Client: A glutamate on a strand of my target sits where the nanobody's CDR2 loop is modelled to land. The target is a beta-lactamase-inhibitor-like, PepSY-like protein from Chitinophagaceae, possibly just one domain of it.

Its sequence is: MKQSFLLLISLSLFVHTSFAQRIPESKVPASCVQAFHKLYPQVKNYFWEKEHQNFEANWKENGLDHSVAFSATGVFAGSEIDVPLSQIPPQIRDYAAKHHLDIKEASINEDAQHRKTYELDDAKGMAYIFDVQGKWIKTQKAD

The starting nanobody (VHH) is: QVQLVESGGGLVQPGRSLRLSCAASGYTFSLGSMAWYRQAPGKQRELVASIYLSGGTNYADSVKGRFTISRDNGKNTVYLQMNSLKPEDTAVYYCNVLFEDYWGQGTQVTVSS

Predicted structure:
Amino acid sequence: MKQSFLLLISLSLFVHTSFAQRIPESKVPASCVQAFHKLYPQVKNYFWEKEHQNFEANWKENGLDHSVAFSATGVFAGSEIDVPLSQIPPQIRDYAAKHHLDIKEASINEDAQHRKTYELDDAKGMAYIFDVQGKWIKTQKAD
Amino acid sequence: QVQLVESGGGLVQPGRSLRLSCAASGYTFSLGSMAWYRQAPGKQRELVASIYLSGGTNYADSVKGRFTISRDNGKNTVYLQMNSLKPEDTAVYYCNVLFEDYWGQGTQVTVSS
């Protein structure tokens, strides 16, 4: 199960617990498929998941997991690239060390307003979100 | 440290084209969202075009269809192709890391007969 922690929580669309469901492309709105191919014309091997009201395309590129999410009408809702911790700025890694976080995943995210953030996910299911200067923004439950 | 250097400006006649380049250097710029702004004398700086981390683009209405923003992440460079230039396009053009306060020094574009 792949989850886009920053993208889902930033939207704050509903209070229900959600799980990503893999779905065939035939059940994805045409506007989402068109938007995906416009942004990523070179991606040939990918799959869709439905998560709440969003549709998320998932693929691997250069050994990294990528995802991009759209609303039901094909409006960009965000993107995520899972990266090794070595790709995270040193100030953010220092934050994790200072707070004794057991980091399991790290990502580079783009929210619906195209703002770039960094995310660290710890073993306790918490997501730590940072701006591009490495300043902590928020901590939230990873869904 | 983060450095943005614009180039490619100049004096051209209406209807002609110019291509601006913005070379970025620094720790984080290969994964940033980038923008071109312009400022004419006595006016506020305005957004011209942006290119997002995901590759999506956005354009001011005044340049849509005439200007194209693109990037080469391998060269850490952003381009602005400006076609069908008009006198109202005369301005200093600035490259910017979108939502981060990193700016170039600007390159002058003058469109005059």

How do they meet?

Consultant: Every structure and outcome here is computed, by predicting the complex and assessing its interface, and none is measured. Numbering is sequential along each chain, with no antibody scheme. Your glutamate is target E110, which touches binder L53 and hydrogen-bonds with binder S54. Nearby, binder Y52 rests against target H114. In CDR1, L31 makes a backbone hydrogen bond to target K116. In CDR3, F99 lies against target H114 and R115, and E100 against target V132. Each mutant is compared with the reference, meaning the best design so far.

Client: What does S54→F do?

Consultant: It is disfavored by the calculation, so the starting design remains the reference. The serine sits against target F76 and hydrogen-bonds to E110 through both backbone and side chain. With phenylalanine, the nanobody cannot be placed reliably. Losing the hydroxyl and adding a bulky ring may both contribute.

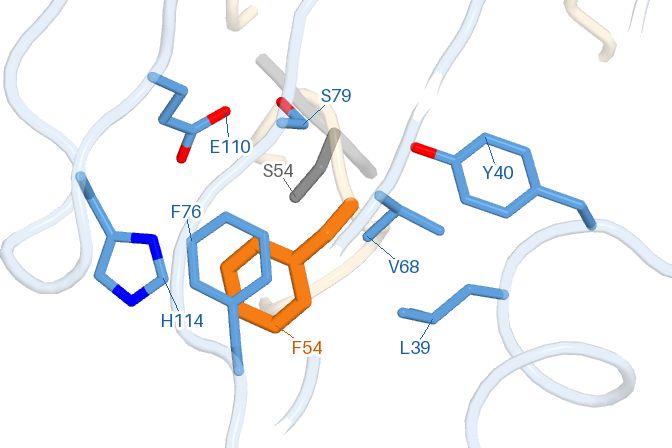
S54→F is shown near target Y40, F76 and E110, with the old side chain gray, the new one orange and target residues blue. In every panel, a dashed line is a polar contact in that particular model; some don't hold up in repeat predictions, and the text doesn't count them.

Client: And next door, L53→R?

Consultant: Predicted binding is greatly reduced, and leucine stays. Its contact with target E110 gives way to an uncertain docking. Arginine might seem a natural partner for glutamate, but target I81 and I108 are also close, and a long charged side chain probably suits them poorly.

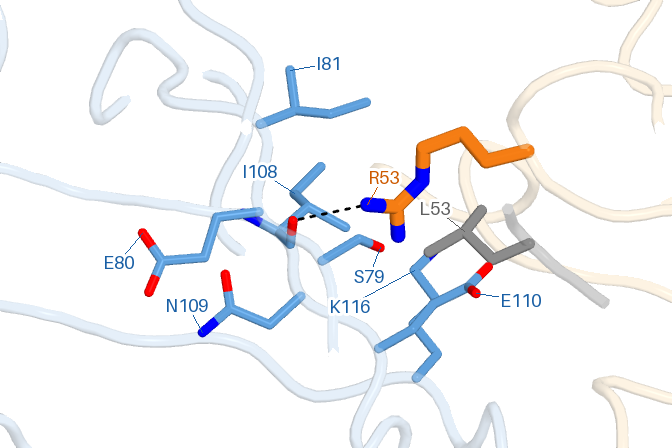
L53→R is shown with target I81, I108, N109 and E110.

Client: What about L31→F/F99→W?

Consultant: This mutant comes out far ahead in the prediction and becomes the reference. F31 keeps the backbone bond to target K116 and now nestles among target L64, I81, V83, Q87 and I108, a mostly hydrophobic patch well suited to an aromatic ring. W99 still lies against target R115, gives up the H114 contact and adds a backbone hydrogen bond to Q133. Since the replacements arrive together, this comparison cannot divide the credit.

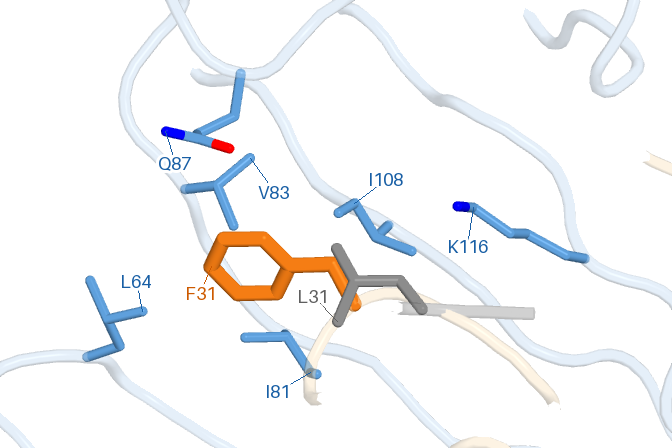
L31→F is shown among target L64, I81, V83, Q87 and I108.

Client: How does F29→L fare?

Consultant: It is predicted to strengthen binding and is carried forward. Neither side chain at this CDR1 position touches the target consistently, so the contacts do not explain the gain. An effect on the loop's shape is one possibility.

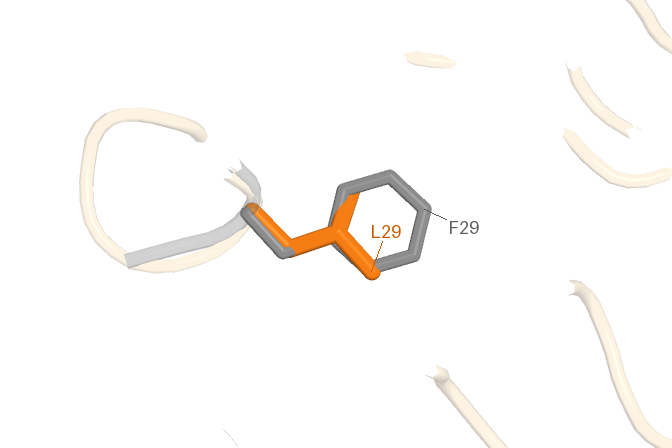
F29→L is shown with no target residue close enough to draw.

Client: What happens with W99→P?

Consultant: The calculation strongly disfavors it, so W99 remains. In the current reference, tryptophan leans on target R115, hydrogen-bonds to the H114 backbone and makes its backbone bond to Q133. Proline trades all this for contact with target K116 and V132, and binder E100 loses its packing against K116. Proline has no backbone NH and restricts the chain, which may distort CDR3.

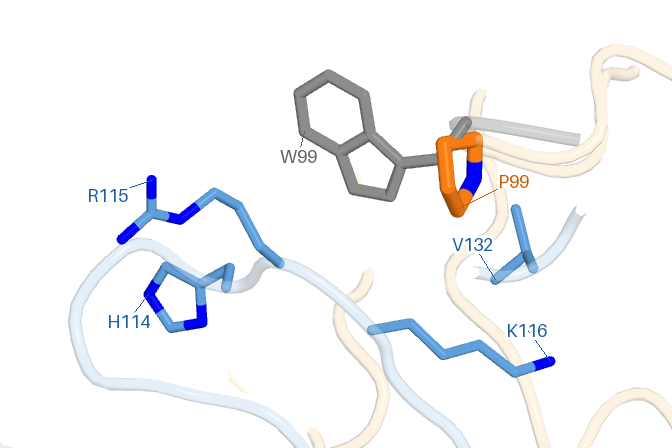
W99→P is shown beside target H114, R115, K116 and V132.

Client: And F31→S?

Consultant: It falls far behind in the prediction, and F31 is kept. The ring fills the patch around target I81, V83 and I108, whereas the serine mutant has no dependable binding arrangement. A small polar side chain presumably leaves that greasy surface uncovered.

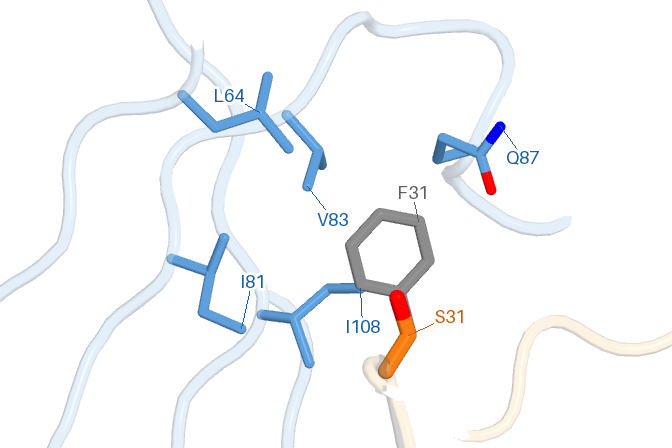
F31→S, laid onto the earlier design's pose, is shown with target L64, I81, V83, Q87 and I108.

Client: What if position 99 reverts, with W99→F?

Consultant: Predicted binding is essentially unchanged, and the reference keeps tryptophan. Phenylalanine holds the contact with target R115 but lacks the hydrogen bonds to H114 and Q133. Binder L53 also loses a backbone bond to target E110, and binder E100 its packing against target K116, apparently at little cost. Either aromatic ring seems to serve here, which suggests that F31 supplies most of the gain in L31→F/F99→W.

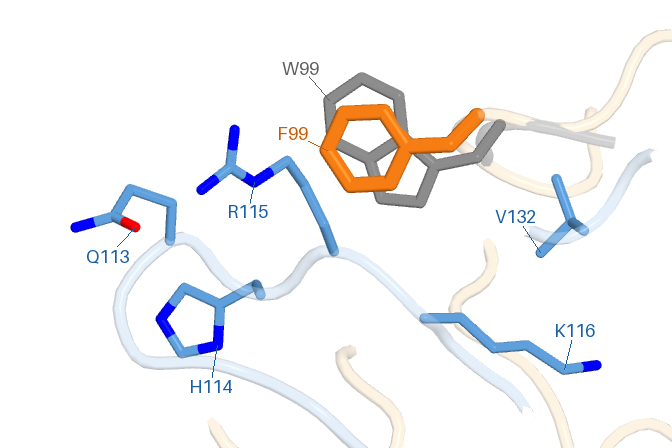
W99→F is shown near target H114, R115, K116 and V132.

Client: How about S54→R?

Consultant: It is computed to be highly unfavorable and is dropped. In this reference, serine touches target F76, makes backbone hydrogen bonds to Y40 and E110, and offers its hydroxyl to E110. The arginine mutant yields no trustworthy complex. Together with the phenylalanine result, this suggests a space too tight for a large residue, even one whose charge complements the glutamate.

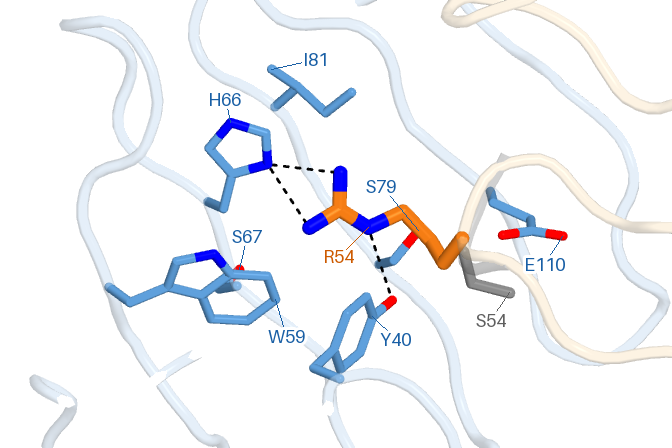
S54→R is shown with target Y40, W59, H66, S79 and E110.

Client: And the pair S33→H/S54→N?

Consultant: Predicted binding drops sharply, so both serines stay. S33 in CDR1 only grazes target H114, while S54 has its bonds to target Y40 and E110. The mutant's position is too uncertain to assign new contacts. Both replacements add bulk, so crowding is plausible, but either could be responsible.

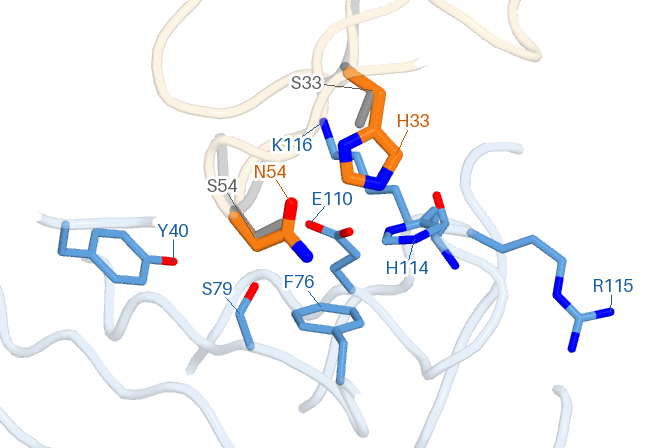
S33→H/S54→N, laid onto the earlier design's pose, is shown near target Y40, F76, E110 and H114.

Client: What does reversing a charge with E100→R do?

Consultant: It is predicted to weaken binding greatly, and E100 is retained. The glutamate forms a salt bridge with target K116 and touches V132. Arginine keeps the V132 contact and hydrogen-bonds to that residue's backbone, but the bridge is gone. Elsewhere, binder L53 gains contact with target N109, and binder W99 swaps its hydrogen bond to target H114 for packing. The likeliest cost is putting a positive charge beside a lysine that had a negative partner.

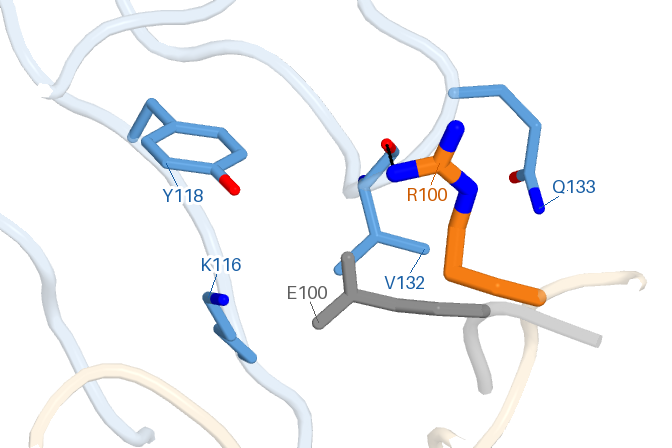
E100→R is shown with target K116, Y118, V132 and Q133.

Client: Back in CDR1, what about Y27→L?

Consultant: That one comes out behind in the prediction, so tyrosine stays. Y27 hydrogen-bonds to target K116, while leucine, shorter and without a hydroxyl, makes no lasting contact. The bond from binder W99 to the target H114 backbone also goes, as does binder E100's packing against K116. That lysine appears to reward polar partners.

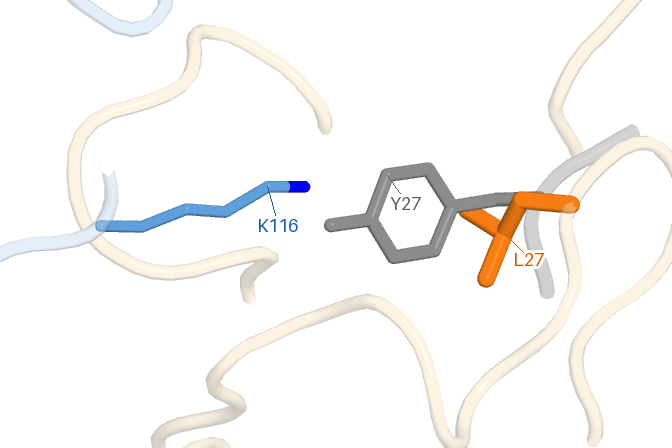
Y27→L is shown beside target K116.

Client: How does Y52→E turn out?

Consultant: It is heavily disfavored by the calculation and is not kept. Tyrosine lies against target H114, but with glutamate the model finds no convincing placement. The replacement removes a broad ring and brings a negative charge near target E110, and either could hurt.

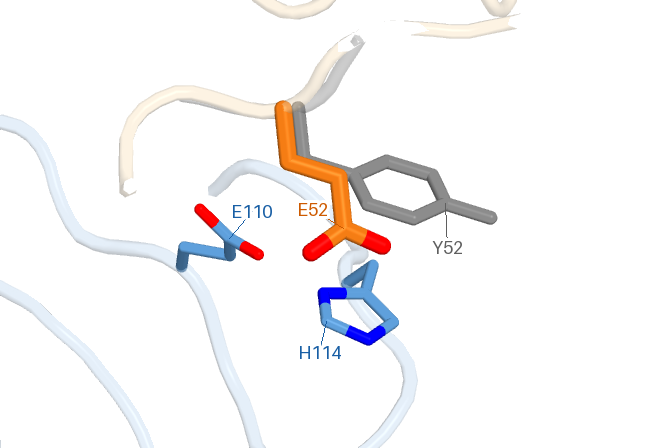
Y52→E, laid onto the earlier design's pose, is shown with target E110 and H114.

Client: And the uncharged version, Y52→Q?

Consultant: Predicted binding is again much reduced, leaving Y52 in place. Glutamine still touches target H114 and even adds a hydrogen bond to it, but binder L53 loses its backbone bond to target E110. Charge repulsion cannot explain both results at position 52, so the missing aromatic ring is the more likely common cause.

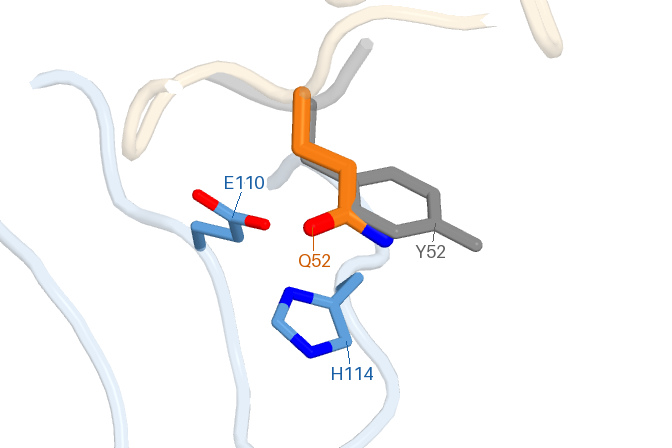
Y52→Q is shown with target E110 and H114.

Client: What about G56→M?

Consultant: Predicted binding is improved, and this mutant becomes the reference. Glycine in CDR2 merely brushes target L39, whereas methionine reaches L39, F76 and H114. A flexible, nonpolar side chain probably helps by covering surface that glycine leaves open. The gain comes despite the loss of binder W99's bond to the target H114 backbone and binder E100's packing against target K116, whose salt bridge survives.

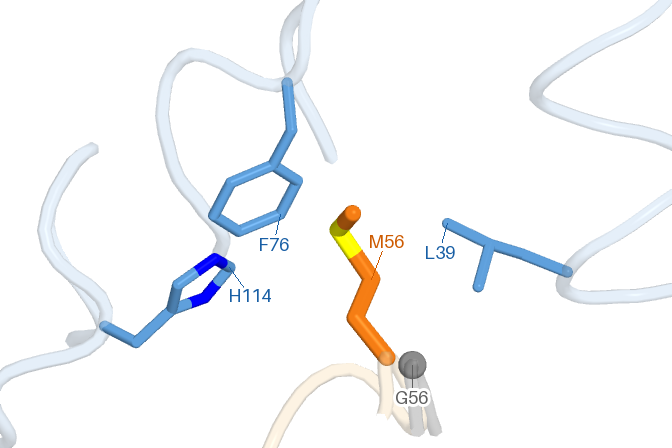
G56→M is shown near target L39, F76 and H114.

Client: How does L53→F/E100→Q compare?

Consultant: It lands far behind in the prediction, and neither replacement is adopted. Like leucine, F53 contacts target I81, I108, N109 and E110 and keeps the backbone bond to E110. Binder Y52 also gains contact with that glutamate. Q100 still touches target V132 but cannot form the salt bridge with K116. That loss fits the E100→R result, though a poor fit of the larger ring at 53 cannot be excluded.

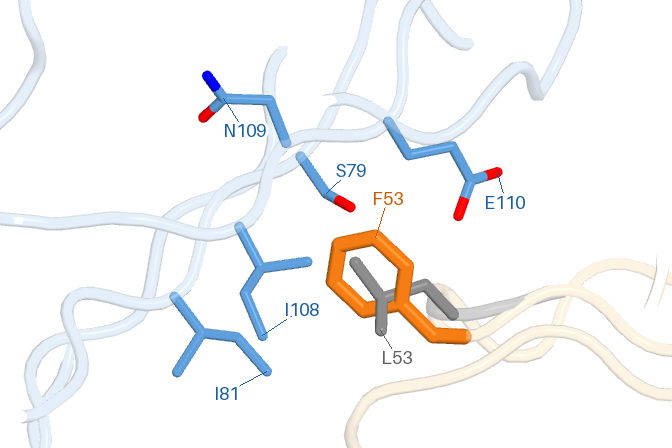
L53→F is shown among target I81, I108, N109 and E110.

Client: And G32→R/L53→P?

Consultant: The pair is computed to be very unfavorable, so the reference stands. G32 in CDR1 lightly contacts target K116, and L53 lies across the strand residues just described. No reliable complex emerges for the mutant. Arginine could crowd or repel the lysine, and proline could disturb the backbone bond to target E110, but their effects cannot be separated.

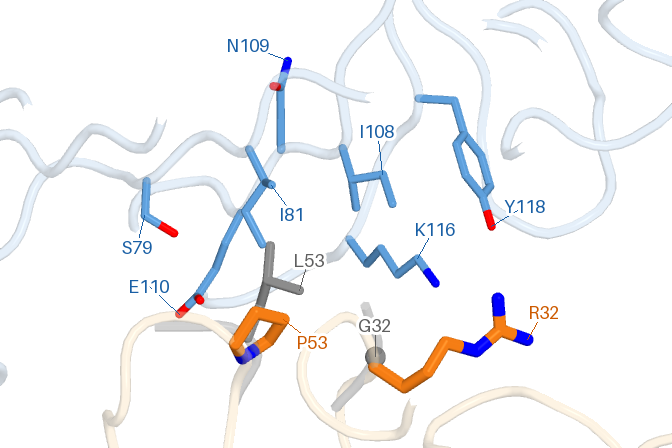
G32→R/L53→P, laid onto the earlier design's pose, is shown with target I81, I108, E110 and K116.

Client: What does a larger ring do, with F31→W?

Consultant: It is predicted to weaken binding, and phenylalanine stays. Tryptophan preserves the backbone bond to target K116 and the contacts with V83, Q87 and I108, but loses L64 and I81. It probably cannot settle as fully into the patch. With leucine and serine also considered, shape seems to matter more than sheer size.

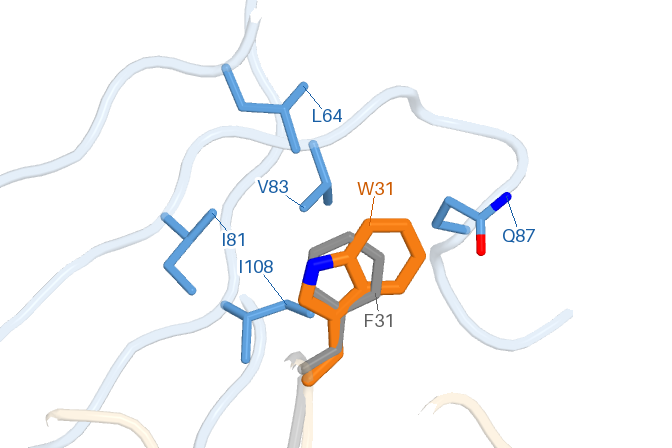
F31→W is shown among target L64, I81, V83, Q87 and I108.

Client: Which design is best overall?

Consultant: The one carrying F29→L/L31→F/G56→M/F99→W. It comes out far ahead of the start in the prediction, and its interface is modelled with confidence.

Its sequence is: QVQLVESGGGLVQPGRSLRLSCAASGYTLSFGSMAWYRQAPGKQRELVASIYLSGMTNYADSVKGRFTISRDNGKNTVYLQMNSLKPEDTAVYYCNVLWEDYWGQGTQVTVSS

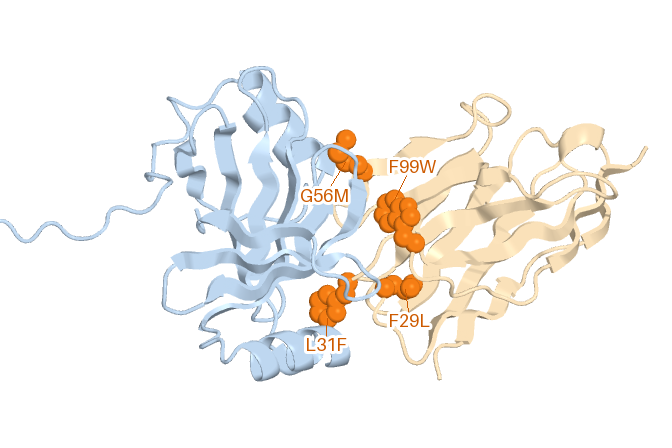
The whole final complex is shown with the target pale blue, the binder pale orange and the side chains that differ from the start as orange spheres.

Client: So what does this target want from a binder?

Consultant: The predictions favor covering its nonpolar surfaces with side chains that fit: phenylalanine at binder 31 against target L64, I81, V83 and I108, leucine at 53 against target I81 and I108, and methionine at 56 against target L39 and F76. They also favor tyrosine at binder 52 beside target H114, and either tryptophan or phenylalanine at 99 beside target R115. Leucine at 29 is preferred without a steady contact.

Among polar partners, they favor a small serine at binder 54 for target E110, and tyrosine at 27 and glutamate at 100 for target K116. They disfavor bulky residues at binder 54, arginine at 53 or 100, proline at 99, glutamate or glutamine at 52, leucine at 27, and serine or tryptophan at 31. A nearby opposite charge or an added hydrogen bond does not, in these predictions, make up for displacing a side chain that already fits.